# Fitting a minibinder to a Rhabditida PDZ domain

How can a small helical protein grip a site that is part oily, part charged and part bare backbone? This site, on a PDZ domain-containing protein from Rhabditida, offers glycine-rich loops beside a helix bearing aromatic and basic side chains. Burying hydrocarbon is generally favorable, but polar groups that give up water need new partners.

Target sequence: MGDKNGGAPTMDIEIPMEEGEPLGATPNDKLIITKVQGGTIAEGKLRIGDQIIKVNGQSISDQTSFFKALRYAPPLARLTIIRWVLT

Starting binder, 90 residues: SKIDEEWAKLEELLERLMKVAKEAMKRSPKKRSPFKYLLDTLEEYRFIISAIKKSVADDEEESREEIEYWRRVLRRVEKRIERAEREDEQ

Predicted starting complex, target first:
Amino acid sequence: MGDKNGGAPTMDIEIPMEEGEPLGATPNDKLIITKVQGGTIAEGKLRIGDQIIKVNGQSISDQTSFFKALRYAPPLARLTIIRWVLT
Amino acid sequence: SKIDEEWAKLEELLERLMKVAKEAMKRSPKKRSPFKYLLDTLEEYRFIISAIKKSVADDEEESREEIEYWRRVLRRVEKRIERAEREDEQ
Repeated sequence: MGDKNGGAPTMDIEIPMEEGEPLGATPNDKLIITKVQGGTIAEGKLRIGDQIIKVNGQSISDQTSFFKALRYAPPLARLTIIRWVLT
Repeated sequence: SKIDEEWAKLEELLERLMKVAKEAMKRSPKKRSPFKYLLDTLEEYRFIISAIKKSVADDEEESREEIEYWRRVLRRVEKRIERAEREDEQ
């Protein structure tokens, strides 16, 4: 649940979120964010290329499980993601 | 089937709200239009609803639960559109 010691480099992004509020970013079928809309709660928090792996500790395997997990995340969506930093 | 008809009614509500938001946006063009935000919200919901509809296609009970949930969500957006229209007219 809170284990941070395995696998690829991950980070947690916390997004305060009201019930029914759109995230403003959607992952593709590989769970990689492909668009972040300005003026939304995702702006400045998520970036194109981020890959979603958990929502509030719940492992995410497809787009639908991501959308359903977000439904119950308010008041705070803690997204565990893989974000590669290129140099 | 009956569940297919219920999905179609939900999708019709969604498209109707998008049309209303688009028309309101044209009447009051602004850089930060509340109608632009609501339209973008509805577009995101359309994407999500499409994905969920496919995922629950084999389960009529789960489909009905999803339809009820999304109807509530869309009715909330509808009220926000109506409120924004009233404020815009004043």

All structures and outcomes here come from computation, so treat them as plausible estimates, with nothing measured.

Each round makes two swaps in the binder and compares the result with the baseline, the best design so far. Binder positions 36 to 55 lie in helix 2, and 62 to 76 in helix 3.

## 1. What does Y45E+F47W do?

Predicted affinity is lower. Binder Y45 lies against target P22 and hydrogen-bonds to the G20 backbone, while glutamate holds no steady contact. W47 keeps target F67 but trades T26 for Q63. Either change could be responsible.

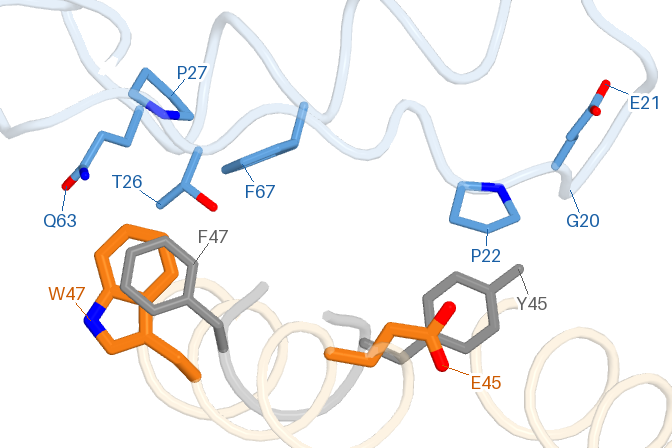
Y45E+F47W near target G20, P22, T26, Q63 and F67, with old side chains gray, new ones orange and target residues blue. Each close-up shows one of several predicted models, with close polar atoms joined by dashes; a bond that most other predictions lack is treated as absent in the text.

## 2. How does D40E+I48A fare?

Predicted affinity is higher, and this becomes the baseline. Binder D40 only grazes target Q37, whereas the longer glutamate rests against it. A48 still meets target F67, and its smaller size may let the helix settle differently. Binder E44 gains target L23, E66 hydrogen-bonds to target Y72, and A51 replaces S55 against target T64.

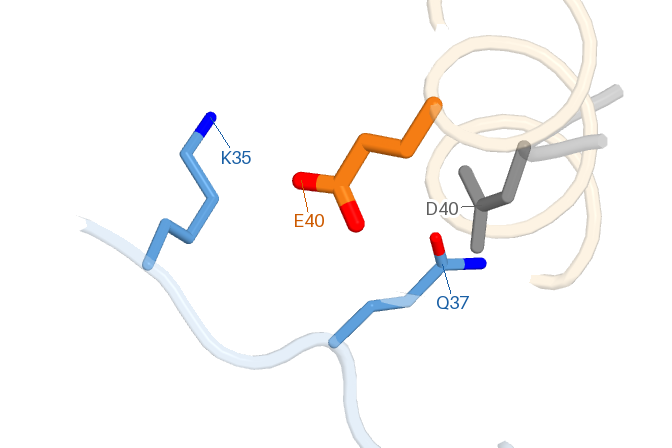
D40E beside target K35 and Q37.

## 3. What comes of E44P+A48S?

The pair is predicted to be very harmful, leaving no reliable pose. Binder E44 normally touches target P22, L23 and F67 and hydrogen-bonds to the backbone of L23 and G24. Proline cannot make those bonds and tends to disrupt helices, while serine puts a hydroxyl where A48 meets the oily F67.

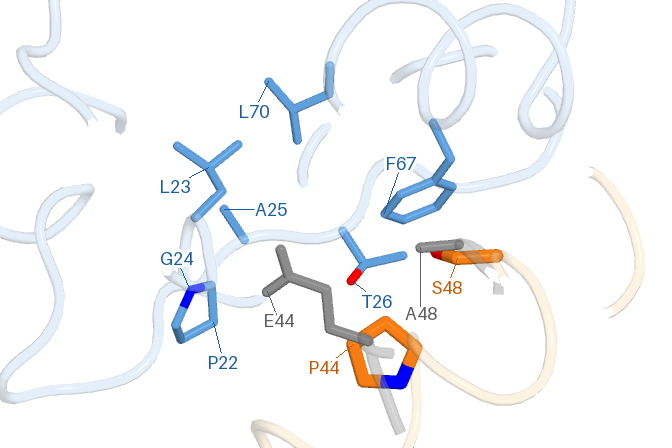
E44P+A48S laid onto the earlier pose, near target L23, G24 and F67.

## 4. And Y45W+Y69F?

This is a better predicted binder and the new baseline. W45 keeps target P22, and F69 lies against target G20 and R71. Both tyrosines' hydrogen bonds to the G20 backbone disappear, suggesting that ring packing can serve this loop without them. The swaps' separate contributions are unknown.

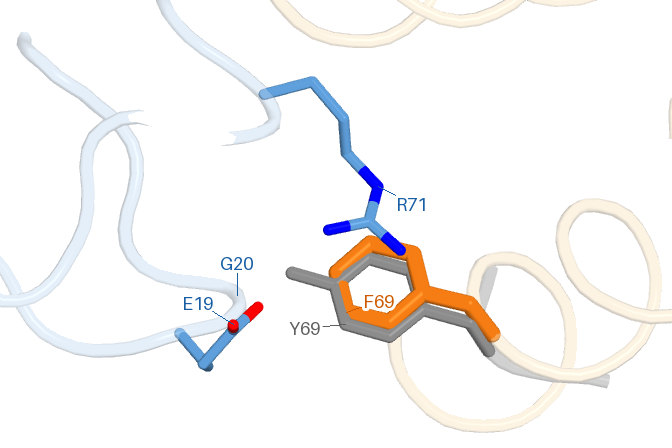
Y69F among target E19, G20 and R71.

## 5. What follows from Y37Q+V73A?

Predicted affinity is much lower. Binder Y37 rests on target T40 and V73 brushes G20, but neither replacement holds a contact. Binder A51, I52 and S55 also lose contacts with the target helix, despite a new salt bridge from E62 to target K68. Removing hydrophobic bulk may shift the whole binder.

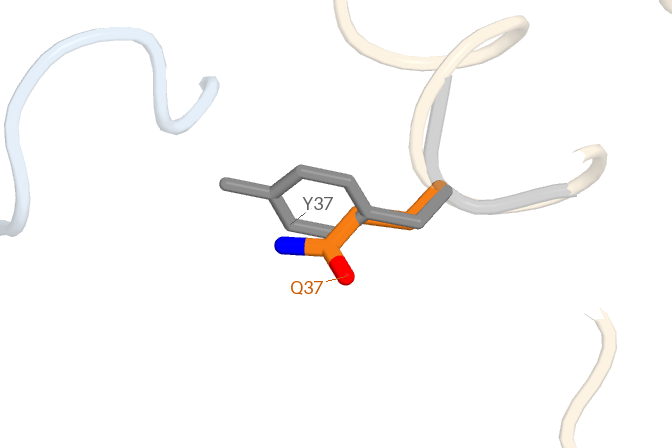
Y37Q, with the old binder laid onto the new pose and no target residue close enough to draw.

## 6. Where does E44Y+E65D lead?

It gives a poorer predicted binder. Y44 covers target P22, L23, G24 and F67 but lacks glutamate's backbone hydrogen bonds. Binder D65 merely skims target R71, where E65 has no steady partner. New loop contacts form, but some with target T64, K68 and R71 go.

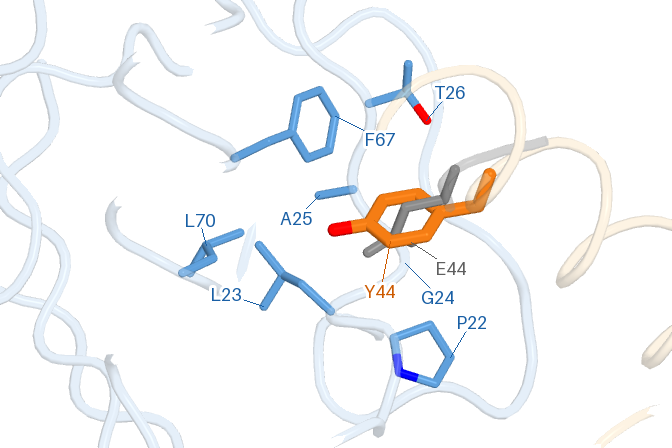
E44Y near target P22, L23, G24 and F67.

## 7. What about Y37Q+F69Y?

The combination is predicted to be harmful. The binder's glutamine gives up target T40 and only grazes target Q37 and G38. Y69 regains its hydrogen bond to the G20 backbone, which does not rescue the pair.

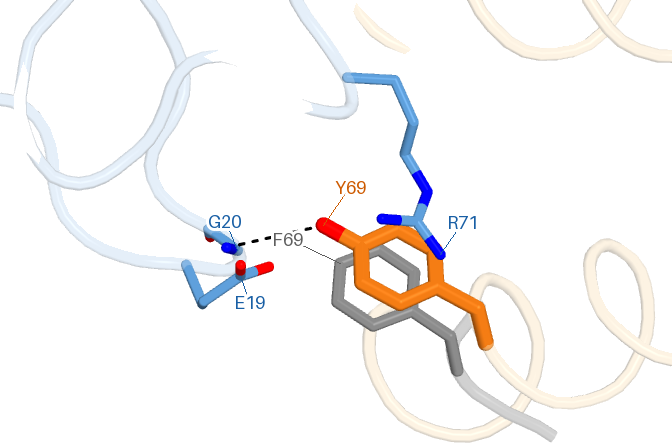
F69Y beside target E19, G20 and R71.

## 8. How do Y37Q+E44Y combine?

Predicted affinity is lower. Position 37 again loses target T40. Y44 hydrogen-bonds to the backbone of target A25 instead of L23 and G24, and binder E40 stops resting on target Q37. As in round 6, a ring seems a poor substitute for the carboxylate, though it is not tested alone.

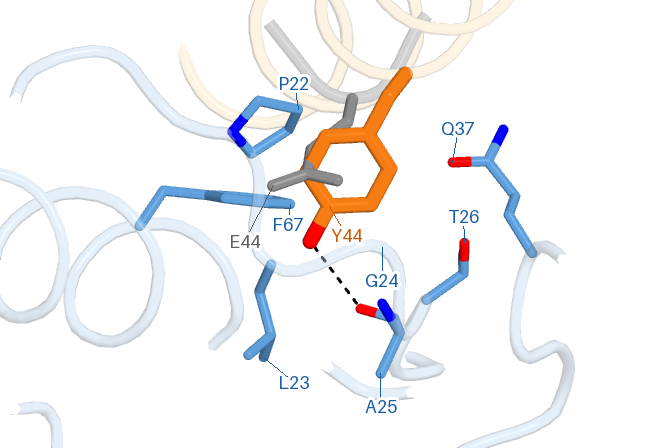
E44Y near target L23, G24, A25 and Q37.

## 9. What happens with A51V+E65D?

This is a far poorer predicted binder. Binder A51 sits against target T64, while valine meets Q63 and F67 instead, and binder I52 loses target K68 and R71. Position 65 has no steady contact either way, so crowding by the branched valine is a plausible explanation.

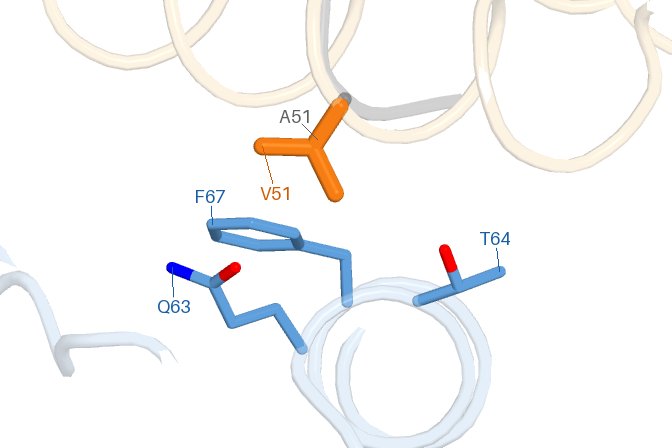
A51V near target Q63, T64 and F67, with the old binder laid onto the new pose.

## 10. What is the effect of F47H+S55Q?

Predicted affinity is much lower, and the binder has no dependable placement. Histidine is more polar than F47, which lies against target T26 and F67. Glutamine may be too long to reproduce binder S55's hydrogen bond to target K68.

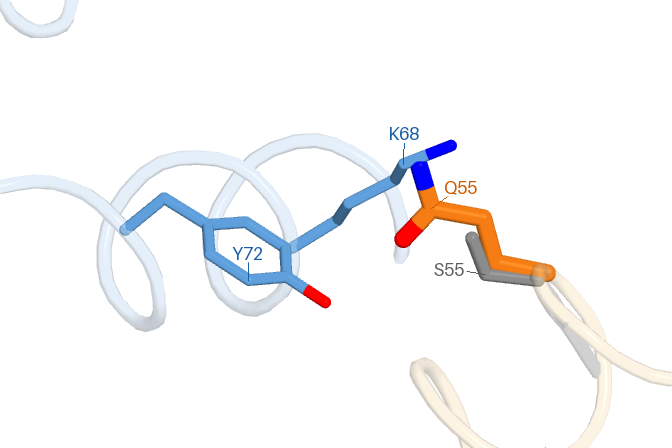
S55Q laid onto the earlier pose, near target K68 and Y72.

## 11. How does F47Y+A51R turn out?

These swaps are predicted to be strongly harmful together. Y47 keeps target F67 and hydrogen-bonds to Q63 but leaves T26. The long R51 makes only glancing contacts where alanine fits against T64. Binder R72 and R76 gain bonds to target E19, yet contacts with L23, K68 and R71 are lost, suggesting a displaced binder.

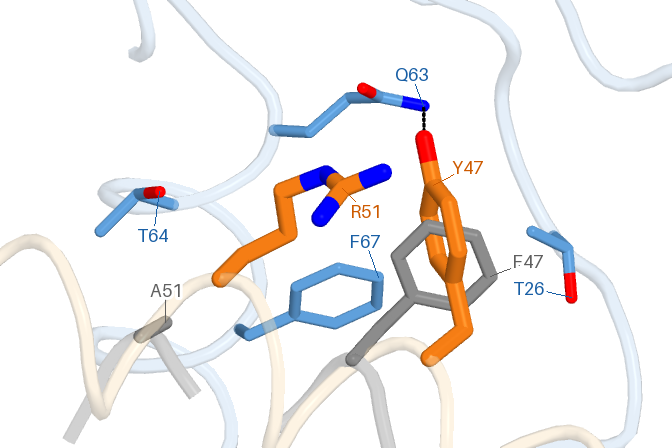
F47Y+A51R among target T26, Q63, T64 and F67.

## 12. What does E40I+I52W bring?

It brings lower predicted affinity. In this baseline, binder E40 forms a salt bridge with target K35 and a hydrogen bond to Q37. Isoleucine touches P22, Q37 and T40 but can make neither bond. W52 retains target K68 and R71, while binder Y37, W45 and E66 lose contacts with target T40, P22 and Y72, respectively.

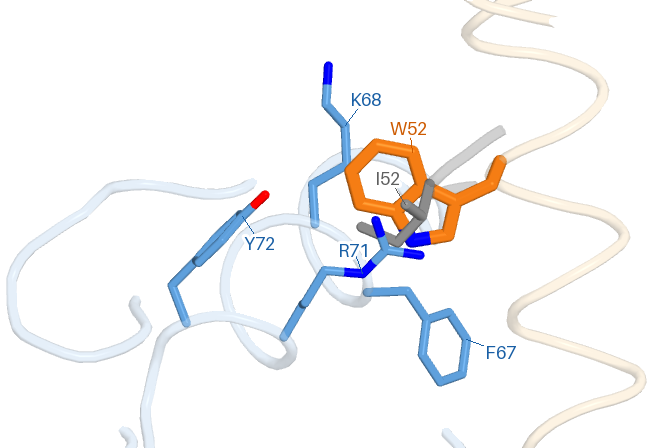
I52W near target K68 and R71.

## 13. And K36L+E40Q?

The result is a poorer predicted binder. Neither lysine nor leucine at 36 holds a target contact. Q40 still rests on target Q37 but loses both the hydrogen bond and the K35 salt bridge, suggesting that charge matters here as well as length.

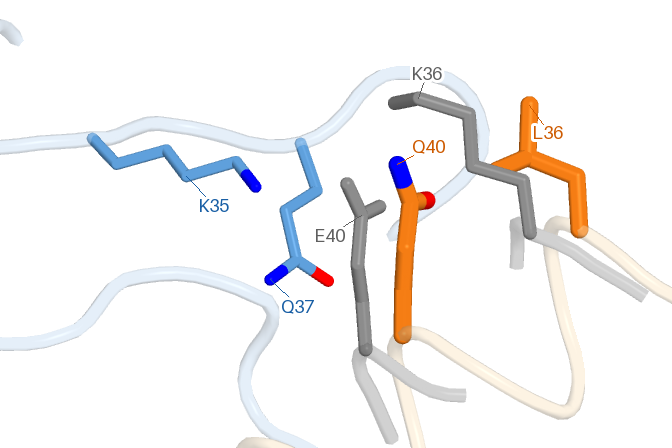
K36L+E40Q, with target K35 and Q37.

## 14. What comes of E44I+A48V?

Predicted affinity is far lower, with no trustworthy pose. Isoleucine's side chain cannot hydrogen-bond to the backbone of target L23 and G24. Valine adds bulk against target F67, recalling the isoleucine replaced in round 2.

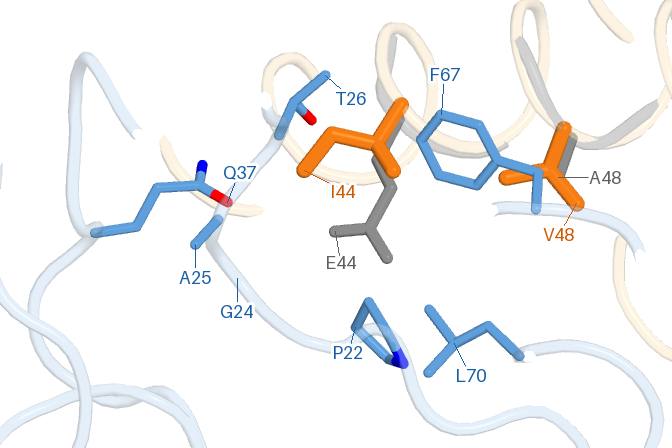
E44I+A48V laid onto the earlier pose, near target G24 and F67.

## 15. How does I52V+S55R fare?

It is predicted to be very harmful. The shorter V52 loses isoleucine's contacts with target K68 and R71. R55 touches target T64 and K68, but replaces serine's hydrogen bond with a positive charge beside that lysine, which probably repels it.

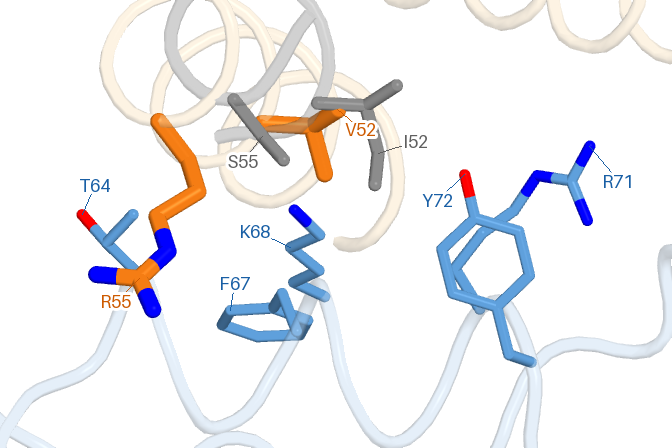
I52V+S55R near target T64, K68 and R71.

## 16. What does E40Q+E44D do?

This is a much poorer predicted binder, and its position is uncertain. E40Q also appears in round 13 with a milder loss, so suspicion falls on D44. Aspartate keeps the charge but may be too short to reach the backbone of target L23 and G24.

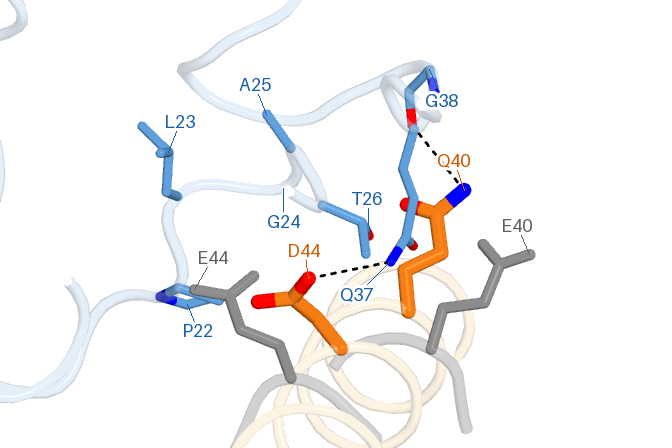
E40Q+E44D near target L23, G24 and Q37.

## 17. What follows from Y37Q+E66Q?

Predicted affinity is much lower, and no convincing pose emerges. The ring against target T40 is gone. So is the charge of binder E66, which normally forms a salt bridge with target R71 alongside a hydrogen bond to Y72.

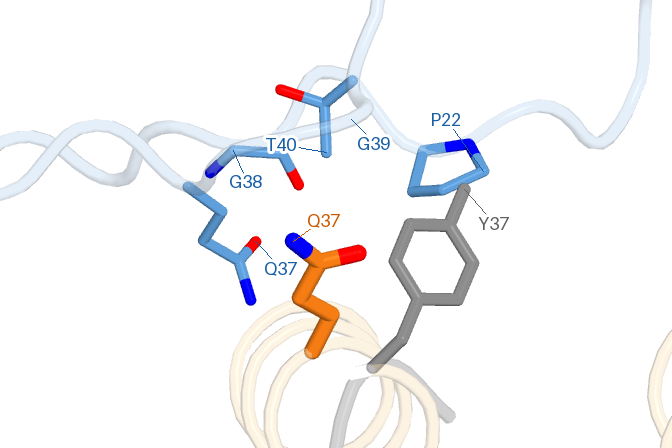
Y37Q laid onto the earlier pose, near target G39 and T40.

## 18. Where does E44S+F69L lead?

The pair is predicted to be severely harmful, with no reliable placement. Serine probably falls short of the target backbone that E44 reaches, and leucine lacks the flat ring that F69 sets against target G20 and R71.

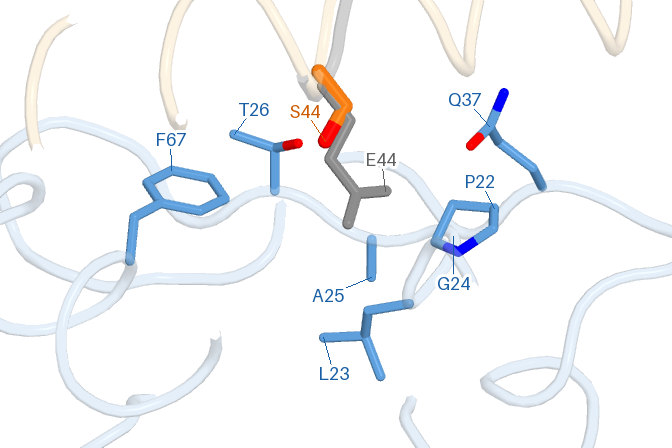
E44S laid onto the earlier pose, near target P22, L23 and G24.

## What this target wants

The best design is the round 4 baseline, carrying D40E+Y45W+I48A+Y69F. Its predicted affinity is far higher than the starting binder's, and its interface is confidently modelled.

Final sequence: SKIDEEWAKLEELLERLMKVAKEAMKRSPKKRSPFKYLLETLEEWRFAISAIKKSVADDEEESREEIEFWRRVLRRVEKRIERAEREDEQ

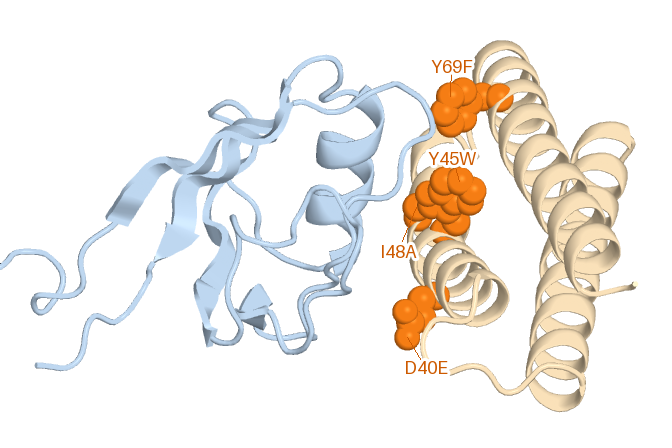
The final complex, with the target pale blue, the binder pale orange and side chains that differ from the start as orange spheres.

Because swaps come in pairs, single-position preferences are inferences. The predictions favor three binder glutamates: E44 at the backbone of target L23 and G24, E40 at K35 and Q37, and E66 at R71 and Y72. Every variant replacing E44 is a poorer predicted binder.

They also favor aromatic rings around these anchors: binder Y37 on target T40, W45 on P22, F47 on T26 and F67, and F69 on G20 and R71. Along the target helix, they prefer small alanines at binder 48 and 51, isoleucine at 52, and a short hydrogen-bonding serine at 55.

They disfavor shortening or neutralizing the glutamates, trading rings for polar side chains, crowding the alanine positions, and placing positive charge beside target K68.